A nanobody against a DUF465 domain protein

The target is a DUF465 domain-containing protein from Hyphomonadaceae: MAHSFAGLAGEFPTAVPEIFELASIDPVFAHLAEAFEEITQVLAEAETSIEDVTPQDRRALEARRAELRAQLYTALCNVTGDDRWCDEAAAGTEGPSPPPLPRRSAA

The starting binder is a nanobody: QVQLQESGGGLVQPGGSLRLSCAASGTYSRLYLAGWYRQAPGKERELVASITSRGRTRYAESVEGRFTISRDNVKNTLYLQMNSLKPEDTAMYYCRDEIFGSWGQGTQVTVSS

The two are predicted to dock like this:
């Protein structure tokens, strides 16, 4: 069975190897990534009337996607120490503020 | 909020079959990503199978080829067909809404001579 994280990989194309590697060894990360991708697809299909999604469900799905995004970037940050993931995780929790300086050097 | 109710568990001989059901109700119009988990005594709860609203499925290696997850979107019900059951399949089986993390109460499956 092929895994597809096109939504997440599309946001950060330079993270594709890290996403696939972490998903292959961490079932919790793989689960969160799959949930994020499914919500992204459902919301995209609702925009084109392919999916029948109520306004209440849409709001809940959008909120959950934001939670999952933050969790995924936190996981990538913890594993890699890479400013790209750490900055993005911080932006997801702090809103539009610029991310802080890197808190650890790259390995 | 989604409420999940499992049914269909029981005692079965090795090699037998069972079909589990999970009826979903509540605020959301459907299960967008859902799955079956199991927990054997003394072990952690593990994912057995999952399915998307469009019907894409995933299975744990230990059950692939023997178990089939399916769904009825009209009834908002999730199913697990379990064939060729083995004693190591003995566990409490739970359904879960994978988007929001809601769990059912569980249904016991016991495979024993």
């Amino acid at each position: 069975m092929a895994h597809s994280f096109a939504g997440l990989a599309g946001e950060f194309p330079t993270a594709v190897p890290e996403i696939f590697e972490l998903a292959s060894i961490d079932p919790v990360f793989a689960h969160l990534a799959e949930a994020f991708e499914e919500i992204t697809q459902v919301l995209a299909e609702a925009e084109t009337s392919i999916e029948d999604v109520t306004p209440q469900d849409r709001r809940a799905l959008e909120a959950r996607r934001a939670e999952l995004r933050a969790q995924l970037y936190t996981a990538l940050c913890n594993v890699t120490g890479d400013d790209r993931w750490c900055d993005e995780a911080a932006a997801g929790t702090e809103g539009p503020s610029p991310p802080p300086l890197p808190r650890r050097s790259a390995a | 909020q989604v409420q999940l109710q499992e049914s269909g568990g029981g005692l079965v001989q090795p090699g037998g079959s069972l079909r589990l059901s999970c009826a979903a109700s509540g605020t959301y119009s459907r299960l967008y990503l859902a799955g079956w988990y199991r927990q054997a005594p003394g072990k952690e709860r593990e994912l057995v199978a999952s399915i998307t609203s469009r019907g894409r499925t995933r299975y744990a290696e230990s059950v692939e080829g023997r178990f089939t997850i399916s769904r009825d979107n009209v009834k908002n019900t999730l199913y697990l067909q379990m064939n060729s059951l083995k004693p190591e399949d003995t566990a409490m089986y739970y359904c879960r809404d994978e988007i929001f993390g809601s769990w059912g109460q569980g249904t016991q499956v016991t495979v024993s001579s």

The site is mostly helical. On the target, greasy Ala35, Ile39, Ala60 and Leu61 lie among His31, Arg64 and the acids Glu34, Glu38 and Asp57, with Glu51 and Asp52 in a loop. Numbering is sequential along each chain, without an antibody scheme. All structures and binding outcomes here are computed rather than measured. Each round alters the current lead, the best binder so far.

Phe100, in the binder's CDR3, rests against target Ala60 and Leu61. Is F100L harmful or helpful? Harmful, by prediction. The variant cannot be placed reliably, perhaps because leucine covers this patch less well than a flat ring.

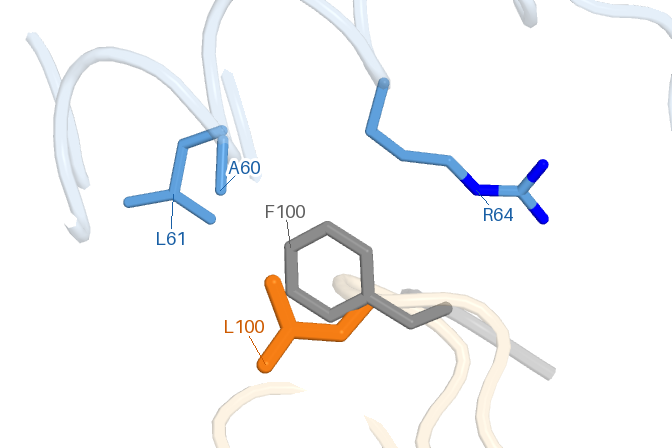
F100L near target Ala60, Leu61 and Arg64, with the old side chain gray, the new one orange and target residues blue. These views use one predicted model apiece and draw its polar contacts as dashes; the discussion ignores those that don't recur across predictions.

CDR3 Glu98 hydrogen-bonds to target His31 and lies against it. Does E98F gain affinity? No, predicted affinity is about unchanged. The binder shifts and phenylalanine still meets His31, so ring contact may compensate for the lost bond.

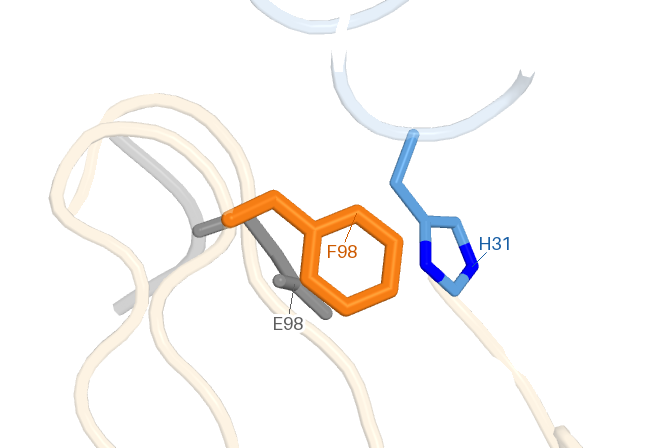
E98F beside target His31.

Next to Glu98, binder Ile99 contacts target Ala35, Ile39 and Arg64. After E98W/I99Q, does binding go down? Yes, predicted binding drops sharply, and no dependable pose emerges. A polar amide may suit the greasy patch poorly, but the bulky tryptophan could also be responsible.

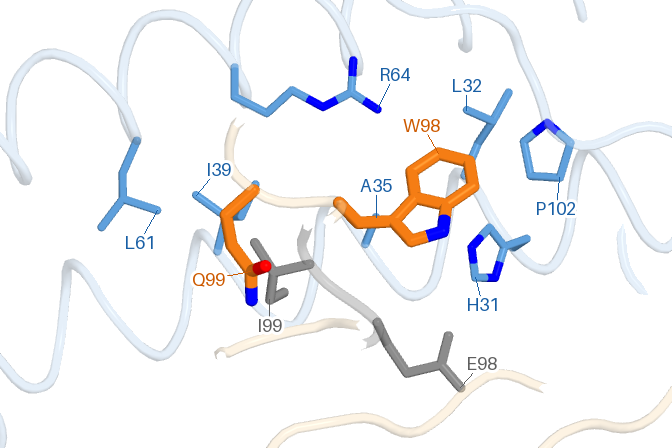
E98W/I99Q near target His31, Ala35, Ile39 and Arg64.

In CDR1, Leu33 touches target Glu34 and Ala35, while Ala34 has no steady partner. What does L33A/A34V do to binding? It improves it in the model, and this becomes the current lead. Binder Ala33 and Ile99 now meet target Glu38, and binder Arg96 reaches target His31. Val34 makes no lasting contact. A smaller residue 33 may let the binder settle differently, though the two effects cannot be separated.

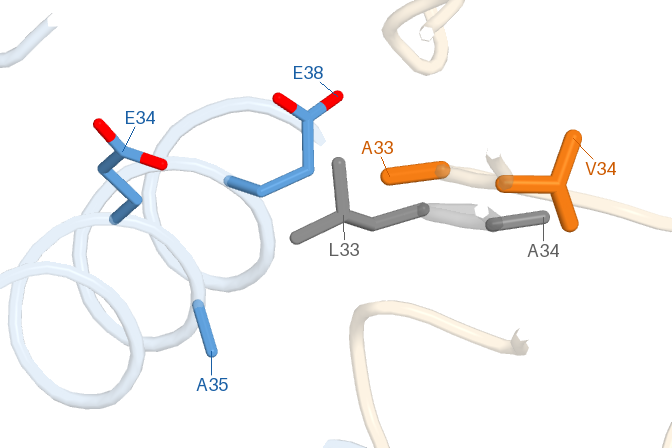
L33A/A34V near target Glu34, Ala35 and Glu38.

CDR1 Ser29 hydrogen-bonds to target Asp57 through both backbone and side chain. Does the S29P variant bind more tightly? Yes, it is predicted to, and it becomes the current lead. Proline only grazes target Asp57 and Ala60, but the backbone of binder Arg30 takes over bonding to Asp57, and binder Ile99 gains target Leu61. Proline may stiffen the loop in a useful shape.

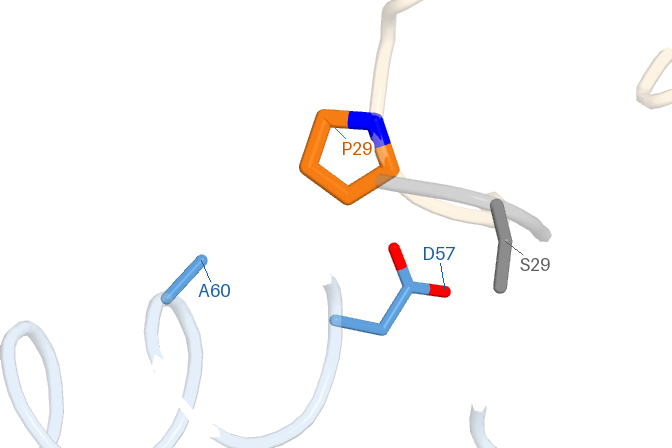
S29P near target Asp57 and Ala60, with the old binder laid onto the new pose.

CDR2 Ser53 holds target Glu38 with backbone and side-chain hydrogen bonds. Would binding suffer with S53M? Yes, badly, the model suggests. Methionine reaches target Ile50, but the binder shifts and both bonds disappear. A greasy contact apparently cannot replace them.

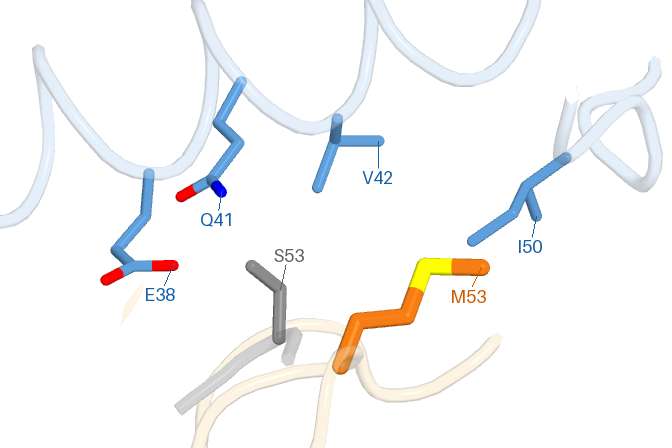
S53M near target Glu38, Val42 and Ile50.

Is S53D, which puts an acid in place of that Glu38-binding serine, harmful or helpful? It is predicted to be very harmful. Aspartate hardly meets target Glu38, and binder Arg30 and Tyr32 lose their bonds to target Asp57. Like-charge repulsion probably compounds the loss of the serine's hydroxyl.

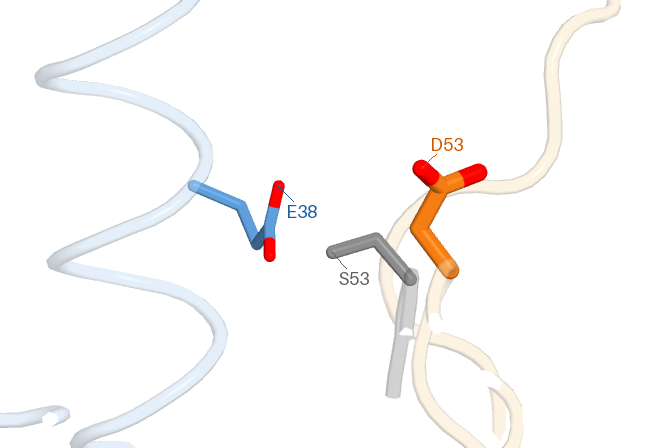
S53D beside target Glu38, with the old binder laid onto the new pose.

CDR1 Arg30 bonds to the backbone of target Asp52 and, through its own backbone, to target Asp57. Does R30N raise affinity? No, computed affinity falls. Asparagine adds a side-chain bond to Asp57 but gives up Asp52. Length and positive charge probably matter beside this acidic loop.

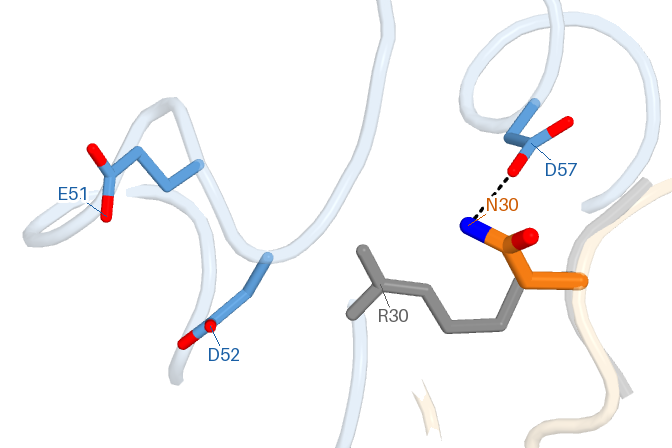
R30N near target Glu51, Asp52 and Asp57.

Binder Phe100 now lies against target Ala60, Leu61 and Arg64. Does binding go down after F100Y? Yes, steeply in the prediction, with no trustworthy placement. The added hydroxyl may be crowded or left without a partner. Together with the leucine result, this suggests a close fit around phenylalanine.

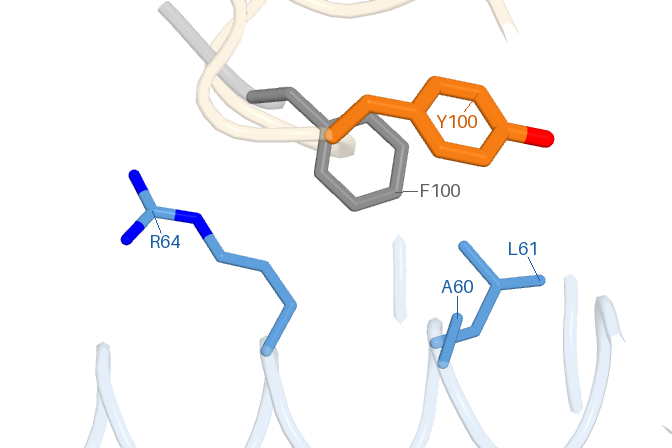
F100Y near target Ala60, Leu61 and Arg64.

E98D shortens the binder's acid that bonds to target His31. Its effect on binding? It impairs it, according to the model. Aspartate loses His31 and merely brushes target Ala35. Since phenylalanine was tolerated here, reaching the histidine seems more important than charge.

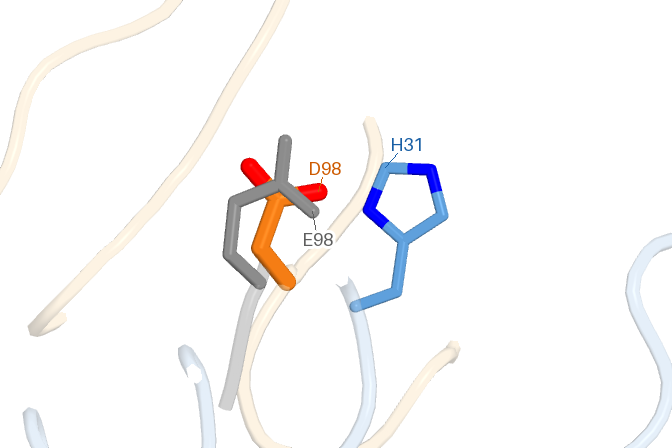
E98D beside target His31.

CDR1 Tyr32 touches target Val42 and Leu61 and bonds to Asp57. Binder Ile99 contacts target Glu38, Ile39 and Leu61, with a backbone bond to Arg64. Does Y32I/I99V bind more tightly? No, predicted binding is weaker. Ile32 moves against target Glu38, and Val99 keeps only Ile39. Binder Gln1 and Thr27 gain bonds to target Asp57, perhaps too little compensation, but neither substitution can be blamed individually.

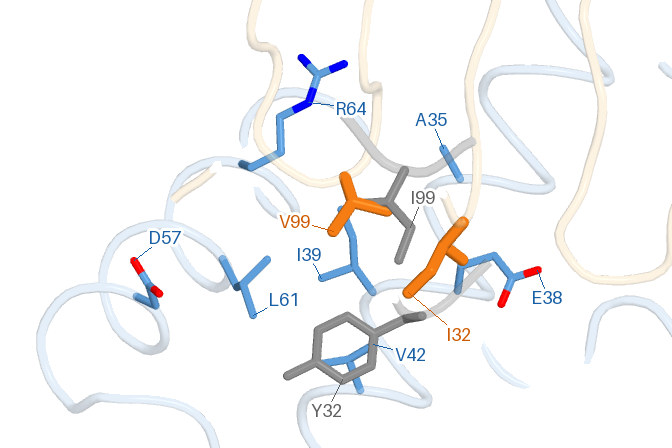
Y32I/I99V near target Glu38, Ile39, Val42, Asp57 and Leu61.

Binder Arg30 bonds to target Asp52 and Asp57, while CDR3 Arg96 leans on target His31. Would binding suffer with R30Y/R96Y? Yes, a large loss is predicted, and the complex is left uncertain. Removing two positive charges may weaken attraction to this acidic target.

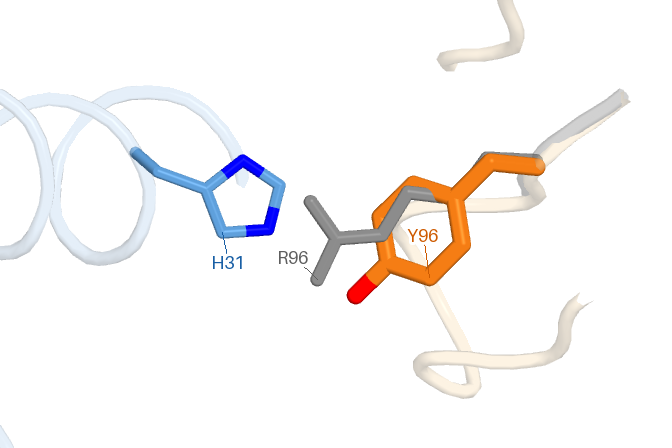
R96Y near target His31, with the variant laid onto the earlier design's pose.

S53W replaces the binder's serine at target Glu38 with a large ring system. Is that harmful or helpful? Harmful in the model, though less so than methionine or aspartate. Tryptophan lies against target Val42 and Glu45, which may partly offset the missing Glu38 bonds.

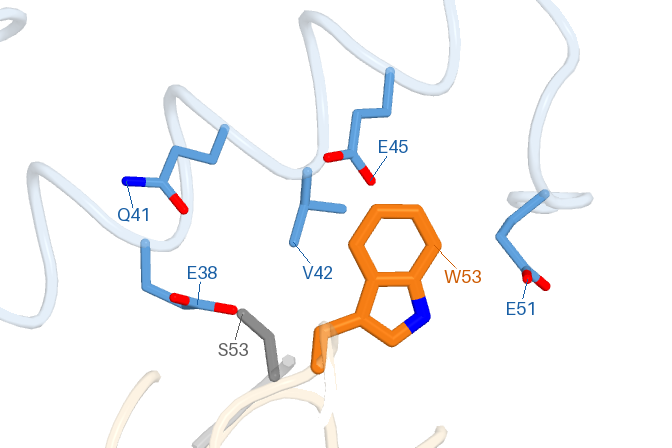
S53W near target Glu38, Val42 and Glu45.

CDR2 Arg58 only skims target Glu34, and binder Arg96 touches target His31. Does R58L/R96P gain affinity? No, predicted affinity falls greatly, and no convincing pose is found. Those modest contacts explain little. Lost charge, or proline distorting the base of CDR3, might be the cause.

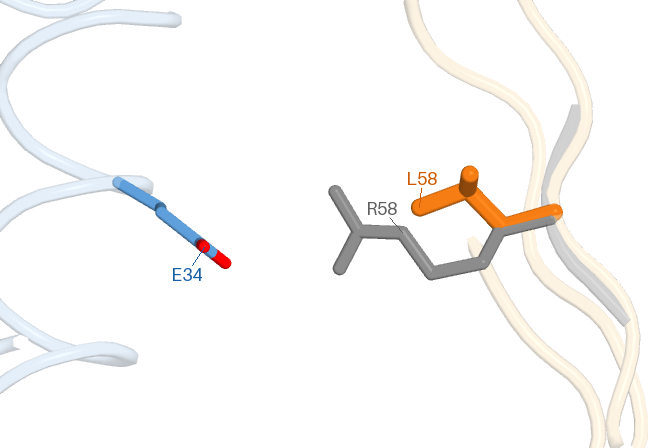
R58L near target Glu34, with the variant laid onto the earlier design's pose.

Y32N removes the binder's tyrosine that touches target Val42 and Leu61 and bonds to Asp57. Does binding go down? No, predicted binding rises, and this becomes the current lead. Asn32 sits against target Glu38, while binder Gln1 and Thr27 bond to target Asp57. Losing the ring may permit this new seating. Similar contacts appeared with Y32I/I99V, however, so asparagine's polarity or the retained Ile99 may make the difference.

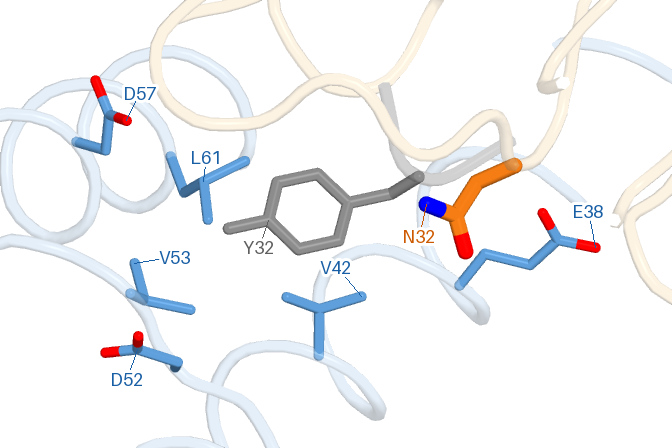
Y32N near target Glu38, Val42, Asp57 and Leu61.

CDR2 Arg54 makes only slight contact with target Glu38. What does R54G do to binding? Very little in the prediction, so the lead keeps its arginine. Glycine is just as marginal, and binder Arg56 loses a bond to target His3. Side chain 54 seems to contribute little in this pose.

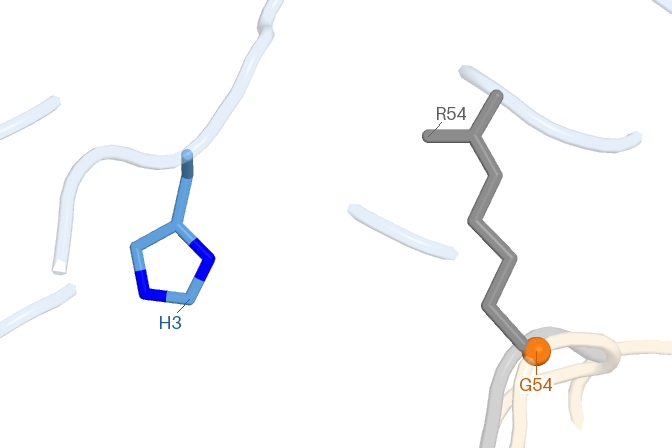
R54G near target His3.

In CDR1, Asn32 rests on target Glu38 and Gly35 just grazes target His31. Does N32S/G35R bind more tightly? No, modelled binding is much weaker. Arg35 lies on His31 and bonds to its backbone, but Ser32 scarcely reaches the target, and binder Ala33 loses its backbone bond to Glu38. Arginine's bulk or serine's shortness could be disturbing the loop's fit.

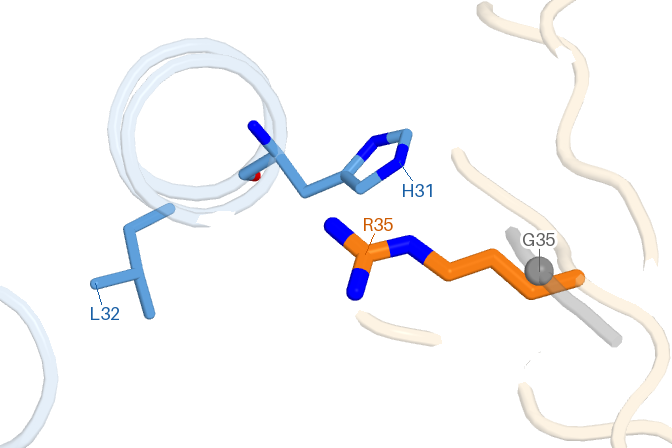
G35R near target His31 and Leu32.

Binder Arg30 now forms a salt bridge with target Glu51 and bonds to the Asp52 backbone. Binder Ala33 touches target Ala35, with a backbone bond to Glu38. Would binding suffer with R30D/A33R? Yes, severely by prediction, and the pose cannot be determined with confidence. Aspartate would face an acidic loop, and arginine may not fit where alanine did; either could account for it.

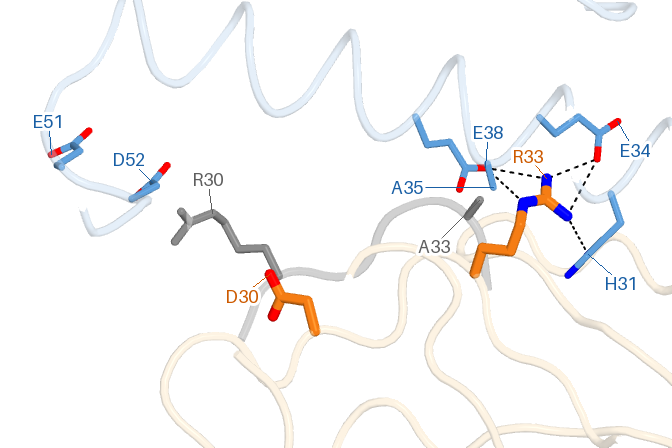
R30D/A33R near target Ala35, Glu38, Glu51 and Asp52.

The best design overall carries S29P/Y32N/L33A/A34V: QVQLQESGGGLVQPGGSLRLSCAASGTYPRLNAVGWYRQAPGKERELVASITSRGRTRYAESVEGRFTISRDNVKNTLYLQMNSLKPEDTAMYYCRDEIFGSWGQGTQVTVSS

It is predicted to bind far better than the start, with moderate confidence in the interface.

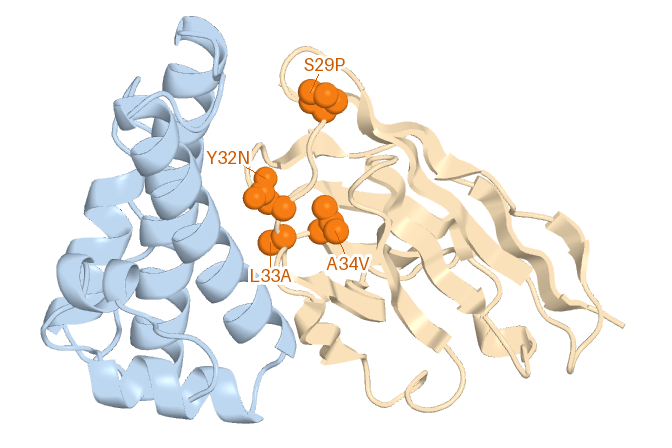
The whole final complex, with the target pale blue, the binder pale orange and the side chains that differ from the start as orange spheres.

What does this target want from a binder? The predictions favor nonpolar side chains on its greasy patch: Phe100 against target Ala60 and Leu61, and probably Ile99, never changed alone, against Ile39 and Leu61. Position 98 needs enough reach to meet target His31, as glutamate or phenylalanine has.

Around that patch, they favor hydrogen-bond donors and positive charge facing the target's acids: Ser53 and the Ala33 backbone at Glu38, Arg30 at Glu51 and Asp52, Arg56 and Arg58 at Glu34, and Thr27 and the Gln1 backbone at Asp57. CDR1 does best with Pro29, Asn32 and the Ala33/Val34 pair, while position 54 appears permissive.

The predictions argue against bulk or negative charge at binder position 53, a shorter acid at 98, leucine or tyrosine at 100, and giving up Arg30.